User: The target is a thioredoxin family protein from Bacteroidota.

Target sequence: MKKTVYILMLLFFTGISLKAQSNIAPLADKAALETAVKNNEKAVVICAAEWCEYCKAFLPKVEKIISDHENVKFFRINYDENVGLFQAEGIEATPTVKLYKNGLKTNEMVIIETAPLQEKLRDF

Starting antibody Fv, numbered sequentially along each chain: VH: EVQLVQSGAEVKKPGESLKISCKGSGYDFTFHRLGWVRQMPGEGLEWLGIIYPSNSKAKYSPSFQGQVTISVDKSINTAYLHWSSLKASDTAMYFCARPFPLNEYVSSLLRYFDPWGQGTLVTVSS VL: EIQMTQSPSTLSASVGDRVTITCRASQSISNYLAWYQQKPGKAPKLLIYKASNLQSGVPSRFSASGSGTEFTLTISGLQPDDFATYYCQQALNLPVAFGQGTKVEIK

Predicted structure:
Amino acid sequence: MKKTVYILMLLFFTGISLKAQSNIAPLADKAALETAVKNNEKAVVICAAEWCEYCKAFLPKVEKIISDHENVKFFRINYDENVGLFQAEGIEATPTVKLYKNGLKTNEMVIIETAPLQEKLRDF
Amino acid sequence: EVQLVQSGAEVKKPGESLKISCKGSGYDFTFHRLGWVRQMPGEGLEWLGIIYPSNSKAKYSPSFQGQVTISVDKSINTAYLHWSSLKASDTAMYFCARPFPLNEYVSSLLRYFDPWGQGTLVTVSS
Amino acid sequence: EIQMTQSPSTLSASVGDRVTITCRASQSISNYLAWYQQKPGKAPKLLIYKASNLQSGVPSRFSASGSGTEFTLTISGLQPDDFATYYCQQALNLPVAFGQGTKVEIK
Repeated sequence: MKKTVYILMLLFFTGISLKAQSNIAPLADKAALETAVKNNEKAVVICAAEWCEYCKAFLPKVEKIISDHENVKFFRINYDENVGLFQAEGIEATPTVKLYKNGLKTNEMVIIETAPLQEKLRDF
Repeated sequence: EVQLVQSGAEVKKPGESLKISCKGSGYDFTFHRLGWVRQMPGEGLEWLGIIYPSNSKAKYSPSFQGQVTISVDKSINTAYLHWSSLKASDTAMYFCARPFPLNEYVSSLLRYFDPWGQGTLVTVSS
Repeated sequence: EIQMTQSPSTLSASVGDRVTITCRASQSISNYLAWYQQKPGKAPKLLIYKASNLQSGVPSRFSASGSGTEFTLTISGLQPDDFATYYCQQALNLPVAFGQGTKVEIK
């Protein structure tokens, strides 16, 4: 009884809460990105930055639509740890959304609303 | 209209502190980075650093690291350049400048500056 | 750090002339280059971004080209308003760097 209560309290204090967990998995670097798009038939990668207010508003909107796309895996990668990768990919704004099918990029869009992404995902 | 308005010219002595300002208007201040550029008398342009108003973090040119402090007050849409102890070599024109966005609905990663503030002349002499 | 070198440092020209300013980067910067115009006592004005794109409101007599390490700014049919100092700037990496400037003067 007491141990169970402390475990739940520790989970809330460690910054990883059951409610705060995201279905948009973070990618640390280029290798993680390559693995993620290789291992999933259909992947969405959201290119973001820690200081990007548009990203902070956009990511929760994406969270709300994930369940509508069961066969698609959602990821995010941050500019601040990946400046060279973003430059090599020609990413000039955030948020930028990339779609991958069988490891190959099929679409790229600079958006702050989910409707354009959902349209692309219908035929994905 | 997007505008950057800087504080007025300053005449100071070596060892004095100084804080000059750059107020942004006509855009969402916290959504865009703000850079500082120095121009010494008769010289070219030198990048000092950039600040991210969203999280108040600054990045500096290695040549100026530790010599000045860049900060923001988001509540009044204002960025600052601050010296704790001025030197005669700090005599220069100082500009603030904003990276322009690709469109109005995204955060630009580009480093092309438009608009610029009008400049603040700082004169440091004995 | 990426260094930018402009030539010439000073250029004397007459109204109506075609002038060309060059800028060289110490390493490839792809097309991440800007050109600015500055008049005495004024802030710089962005003319060109991404090596060749004219900023809104810039007269069409300004053009630019280049990629990699070599870039040019051309003014075709120089006007009185064009007598100023011009700077290139690499936009690939921090710290950003400016060329030393090219002053375009009346002959």

Expert: None of these binders has been made or assayed, so all structures and binding effects here are predictions.

User: What does H:S107A + L:S30N do, with H: marking the heavy chain, L: the light chain and no prefix the target?

Expert: It is expected to make little difference, so the starting design remains the parent sequence. The changes lie in CDR-H3 and CDR-L1, but neither antibody is placed reliably on the target, leaving no contacts to compare.

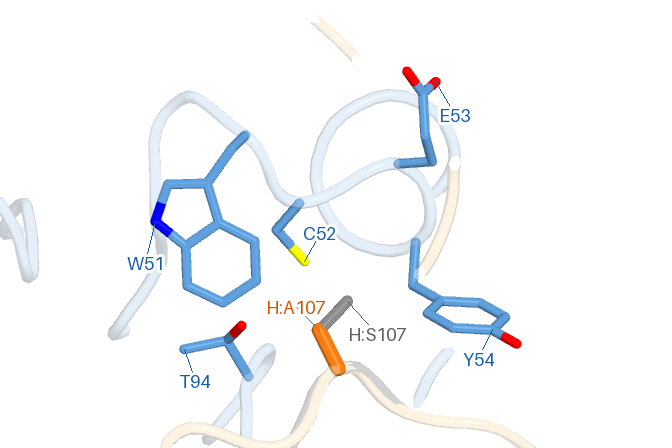
H:S107A near target W51, C52 and T94, with the old side chain gray, the new one orange and target residues blue. The close-ups each come from a single predicted structure, whose polar contacts are dashed; the text follows the consensus of the predictions, so the two can differ.

User: And H:N55S + L:L92V?

Expert: The calculation is essentially indifferent, and the parent sequence stays. Shortening these side chains in CDR-H2 and CDR-L3 leaves the binding mode unresolved.

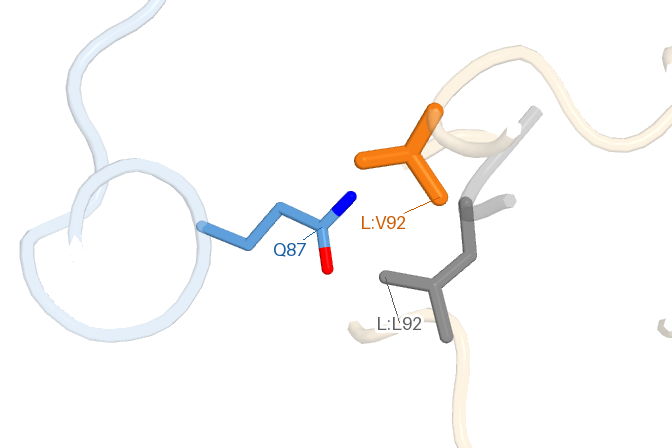
L:L92V beside target Q87.

User: What about H:L102I + H:L109D, both in CDR-H3?

Expert: This pair is disfavored by the calculation and is dropped. One substitution only changes the branching, while the other replaces a hydrophobic side chain with a charged one. With both complexes uncertain, contacts cannot explain the loss.

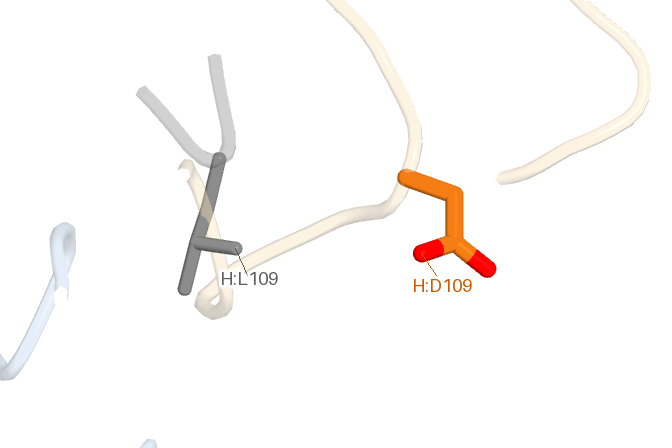
H:L109D, with the old binder laid onto the new pose and no target residue close enough to draw.

User: How does H:V106T + H:S107A fare?

Expert: It comes out about level and is not kept. In effect a hydroxyl moves one position along CDR-H3, and the antibody still has no dependable placement.

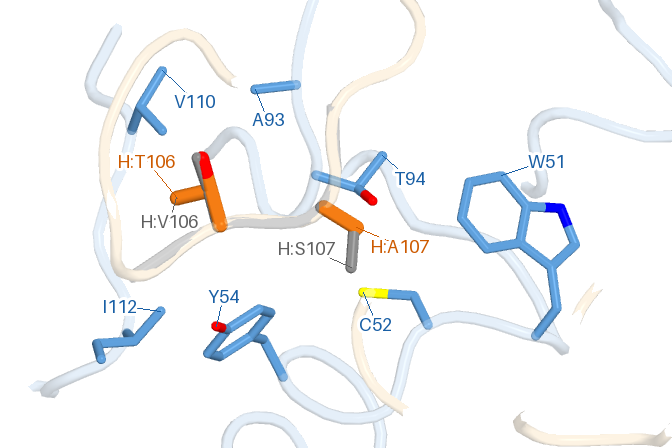
H:V106T and H:S107A with target W51, Y54, T94 and V110.

User: What happens with H:F31Y + H:E104L?

Expert: It is expected neither to help nor to hurt, so the parent sequence stands. Adding a hydroxyl in CDR-H1 and removing a charge from CDR-H3 does not settle the pose.

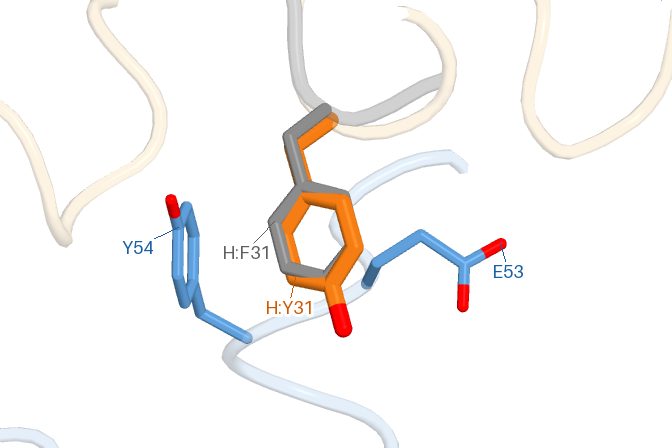
H:F31Y next to target E53 and Y54.

User: And H:S107Q + H:L110T?

Expert: The calculation has no real preference, and neither substitution is carried forward. CDR-H3 gains a longer amide and trades a leucine for a small polar residue, but where it meets the target remains unclear.

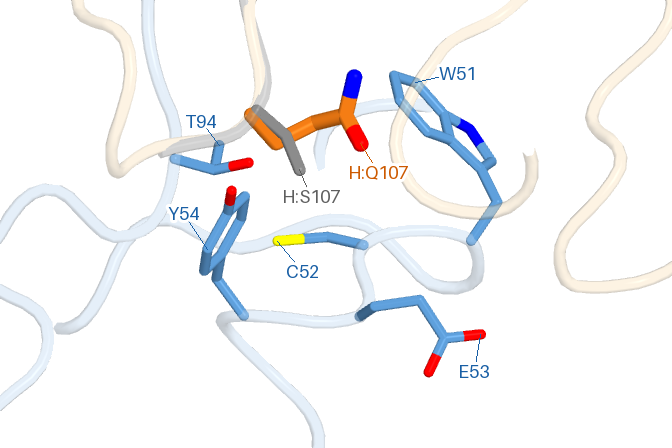
H:S107Q with target W51, C52, Y54 and T94.

User: What does H:R33P do in CDR-H1?

Expert: It is strongly favored by the calculation and enters the parent sequence. The antibody now takes a well-defined position on the target. H:P33 itself makes no consistent contact, so the effect is probably indirect. Proline may hold the loop in a useful shape, or the long, charged arginine may have obstructed the approach.

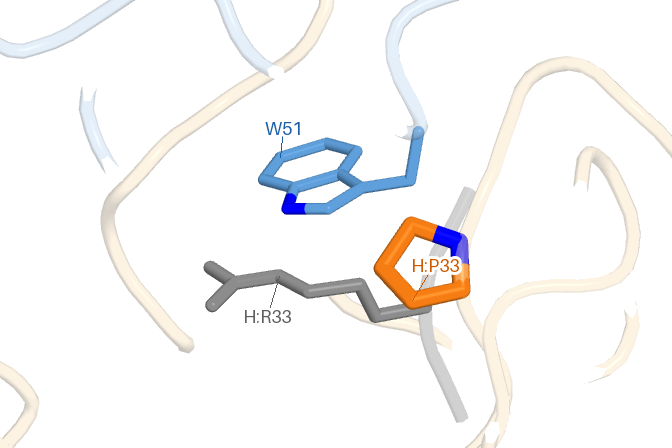
H:R33P near target W51.

User: From there, what about H:L102Y + H:L109N?

Expert: This step is expected to hurt badly and is discarded. In the parent sequence, H:L102 only grazes E92, but H:L109 nestles among W51, Y79 and the I91–T94 loop, and its backbone hydrogen-bonds to that of E92. The variant loses its defined pose. A polar asparagine plausibly suits that largely hydrophobic site poorly, though the bulkier H:Y102 could contribute.

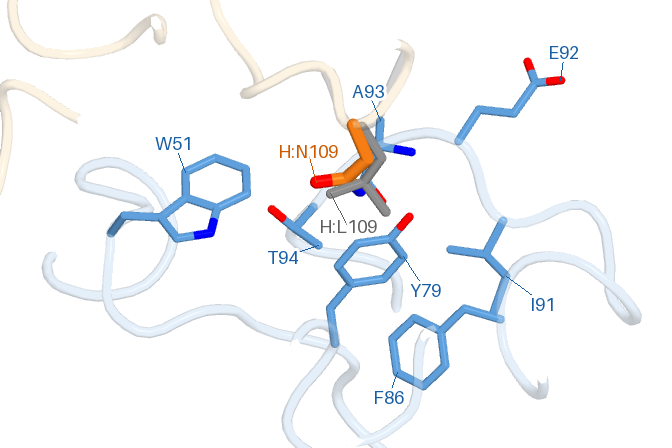
H:L109N among target W51, Y79, F86 and I91–T94.

User: How about H:F31K + H:S54Y?

Expert: The calculation strongly disfavors it, leaving the parent sequence unchanged. H:K31 keeps the phenylalanine's contacts with E53 and Y54 and adds a salt bridge to E53, while H:T30 gains a hydrogen bond to E53.

In CDR-H2, however, H:S54 hydrogen-bonds to the W51 backbone, E53 and K56, and tyrosine retains only the bond to K56. The salt bridge from H:K57 to E50 also disappears. A small hydroxyl side chain seems to fit here better than a large ring, and the new bonds evidently do not compensate for what the pair costs.

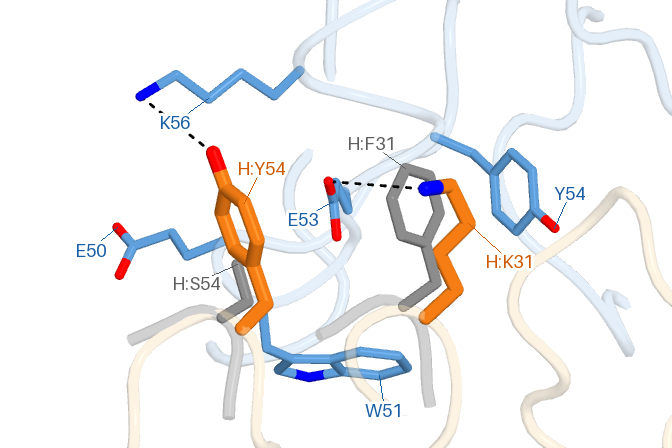
H:S54Y and H:F31K with target E50, W51, E53, Y54 and K56.

User: What is the effect of H:N55R + L:K50Y?

Expert: It is expected to hurt a great deal and is set aside. H:N55 lightly brushes E50 and W51, and L:K50 in CDR-L2 forms a salt bridge with E92. After the change, no reliable pose remains. Tyrosine cannot supply that positive charge, and arginine may crowd the surface by W51, but the two effects cannot be separated.

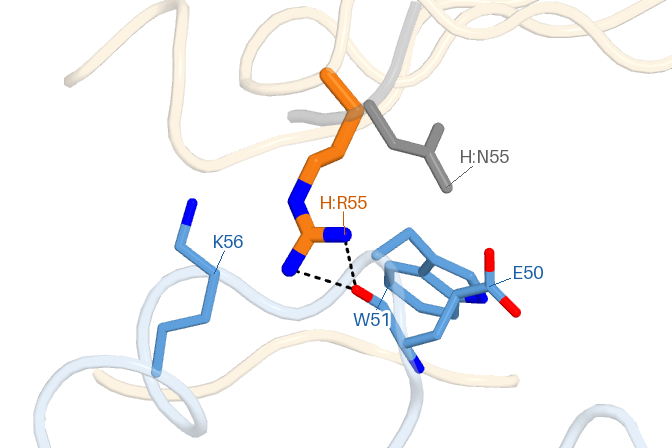
H:N55R near target E50, W51 and K56.

User: And H:P99I + L:L92I?

Expert: This pair is expected to help greatly, and both substitutions join the parent sequence. L:I92 keeps the leucine's contact with Q87, on a target helix, and adds a hydrogen bond to it through its own backbone. Position H:99, at the base of CDR-H3, has no persistent target contact in either form.

Elsewhere, H:T30 now rests against E53, H:P33 against W51 and H:Y105 against Y54. That suggests the loops seat more closely, although neither substitution can take the credit alone.

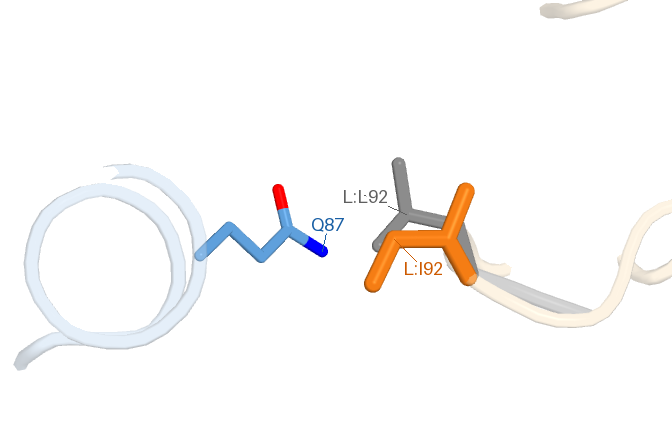
L:L92I beside target Q87.

User: What comes of H:P33V + H:L109Y?

Expert: It is heavily disfavored by the calculation and is not adopted. H:V33 loses the proline's contact with W51. H:Y109 still reaches W51, Y79, F86, I91 and E92, but gives up A93, T94 and the backbone pairing with E92.

New hydrogen bonds run from H:Y109 to the I91 backbone and from H:S108 to the E92 backbone, while the H:T30 and H:Y105 contacts gained in the previous step vanish. The ring may be too large to sit as leucine does, and losing the proline may add to the cost.

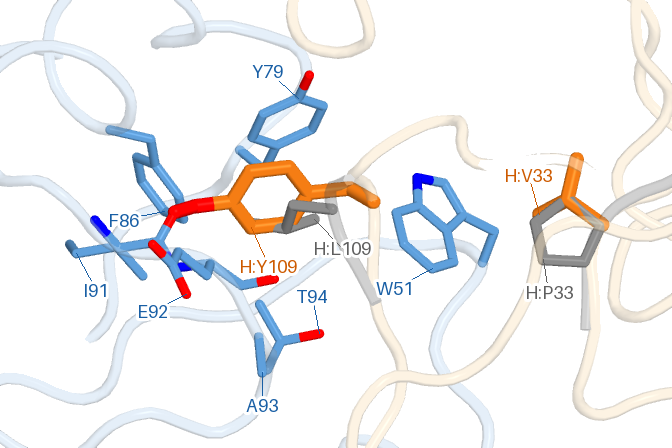
H:L109Y and H:P33V with target W51, Y79, F86 and I91–T94.

User: How does H:V106S + H:S107A fare?

Expert: The calculation favors it, and the parent sequence takes up both. H:V106 lies against A93 and V110, whereas serine only skims these, along with Y54 and T94. H:A107 keeps the serine's contacts with W51 and C52 and its backbone hydrogen bond with T94. H:Y105 loses its contact with Y54.

These contacts do not explain the gain well. Alanine may suit the nonpolar surface of W51 and C52, but its two earlier pairings were neutral, before any pose was established, and it is never changed alone.

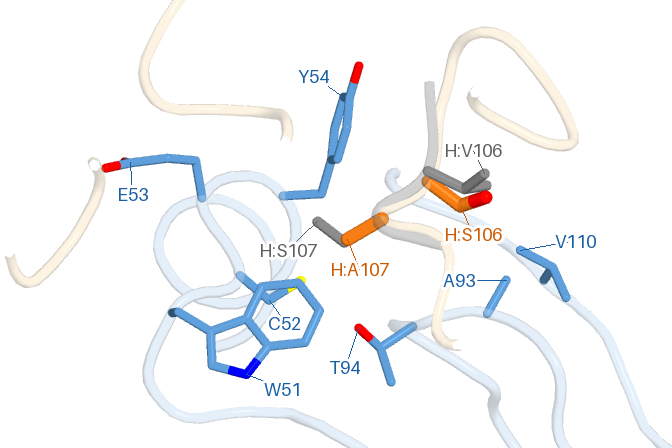
H:S107A and H:V106S with target W51, C52, Y54, A93, T94 and V110.

User: What about H:A107F + H:L109P?

Expert: This is expected to hurt severely, so the parent sequence is retained. Both original residues pair with the target's main chain, H:A107 at T94 and H:L109 at E92, and the variant has no trustworthy pose. Phenylalanine probably needs more room than W51 and C52 allow. Proline lacks a backbone NH and cannot reach as far as leucine into the hydrophobic site. Either could be enough.

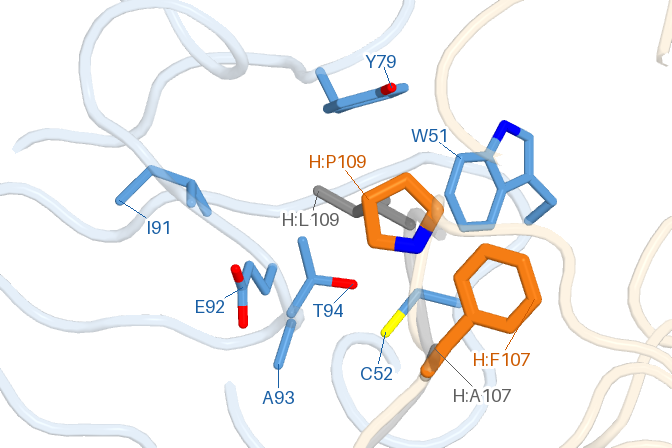
H:L109P and H:A107F with target W51, C52, Y79 and I91–T94.

User: And H:T30Y + H:S106G?

Expert: The step is disfavored by the calculation and is not carried forward. H:Y30 touches E53 just as threonine does. H:G106 stays peripheral, glancing off Y54, T94 and I112. H:S54 gains a backbone hydrogen bond to K56, but H:L102 loses its contact with E92, and the H:E104 backbone loses its hydrogen bond to Y54. Both losses are in CDR-H3, so glycine may loosen that loop, though the tyrosine could share the blame.

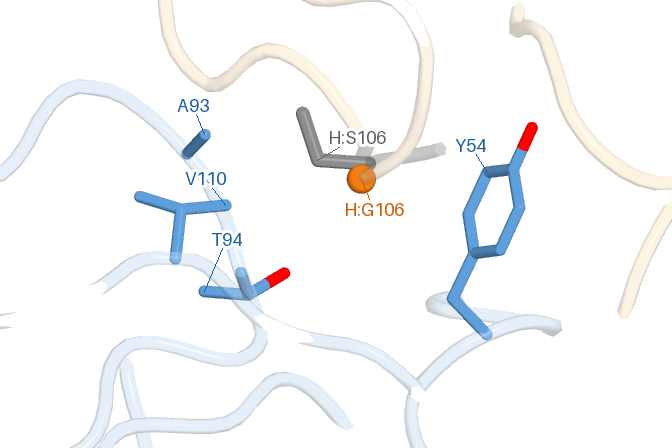
H:S106G with target Y54, A93, T94 and V110.

User: What does H:Y52L + H:Y105I do?

Expert: It is expected to hurt, and both tyrosines stay. H:L52 still meets W51, but nearby H:S54 loses its hydrogen bonds to E53 and K56. H:Y105 spans V110 and I112, while isoleucine reaches only I112. The broad rings seem to cover these surfaces better, and H:Y52 may also help position CDR-H2.

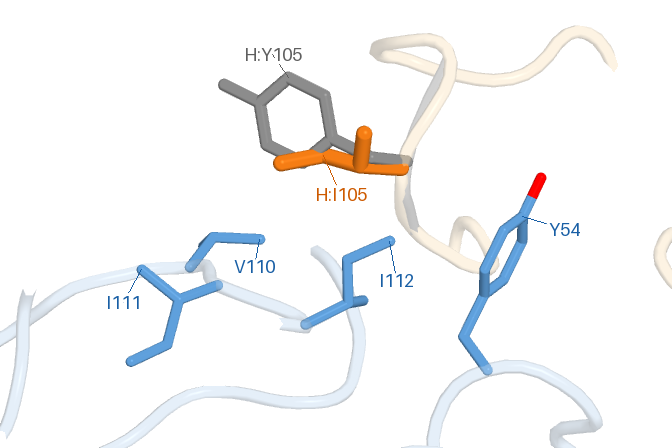
H:Y105I with target Y54, V110, I111 and I112.

User: How about H:L109K + L:Y32V?

Expert: The calculation disfavors this by a wide margin, and the parent sequence holds. H:L109 occupies the site lined by W51, Y79, F86 and I91, while L:Y32 in CDR-L1 leans on E92 and hydrogen-bonds to it. The variant can no longer be placed with confidence. Lysine would bring a charge into hydrophobic surroundings and valine has no hydroxyl to offer E92, so both probably contribute.

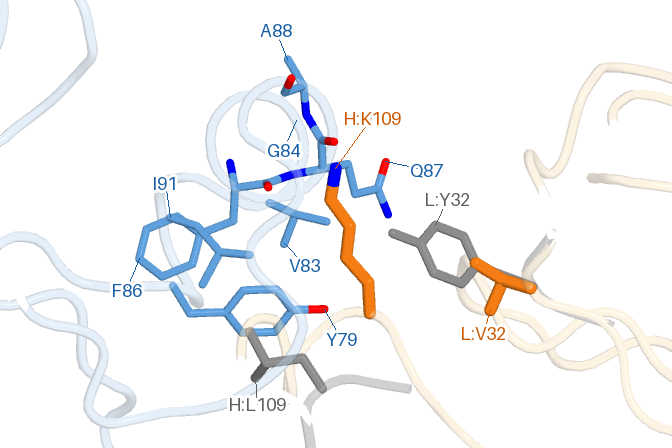
H:L109K and L:Y32V, with the variant laid onto the earlier design's pose, and target Y79, F86, Q87 and I91.

User: Which design is best overall?

Expert: It is the one carrying H:R33P + H:P99I + H:V106S + H:S107A + L:L92I. The calculation favors it strongly over the start and gives it a well-defined interface.

Final sequence: VH: EVQLVQSGAEVKKPGESLKISCKGSGYDFTFHPLGWVRQMPGEGLEWLGIIYPSNSKAKYSPSFQGQVTISVDKSINTAYLHWSSLKASDTAMYFCARIFPLNEYSASLLRYFDPWGQGTLVTVSS VL: EIQMTQSPSTLSASVGDRVTITCRASQSISNYLAWYQQKPGKAPKLLIYKASNLQSGVPSRFSASGSGTEFTLTISGLQPDDFATYYCQQAINLPVAFGQGTKVEIK

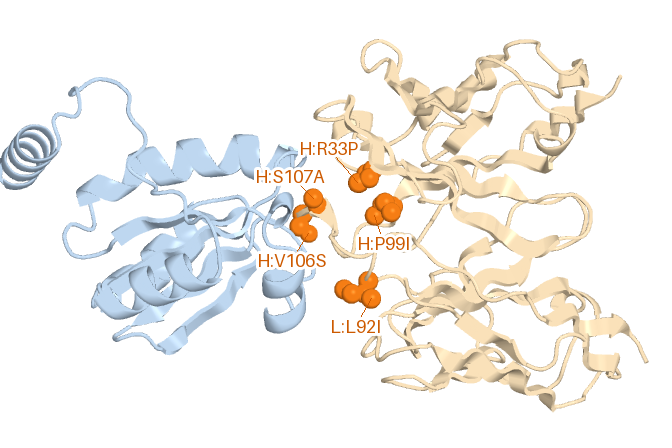
The whole final complex, with the target pale blue, the binder pale orange and side chains that differ from the start as orange spheres.

User: What does this target want from a binder?

Expert: The predictions favor a CDR-H3 that pairs with the target's backbone at E92 and T94. Leucine at H:109 fills the site formed by W51, Y79, F86 and I91–T94, a small alanine at H:107 fits against W51 and C52, and tyrosine at H:105 covers V110 and I112. Serine is preferred at H:106, and H:R111 hydrogen-bonds to Y79.

Around W51, they favor proline at H:33, the only substitution with an isolated benefit, and tyrosine at H:52. H:F31 lies against E53 and Y54, the small H:S54 bonds to W51, E53 and K56, and H:K57 pairs with E50. From the light chain, E92 takes a positive charge at L:50 and a tyrosine hydroxyl at L:32, while L:I92 and L:N93 engage Q87. Isoleucine at H:99 is retained without a direct contact.

The predictions argue against polar, charged, aromatic or proline replacements at H:109, large rings at H:54 or H:107, glycine at H:106, and removing the partners of E92. These warnings come from paired substitutions, so individual blame is an inference. A new salt bridge or hydrogen bond is not expected to rescue a design that disturbs the existing fit.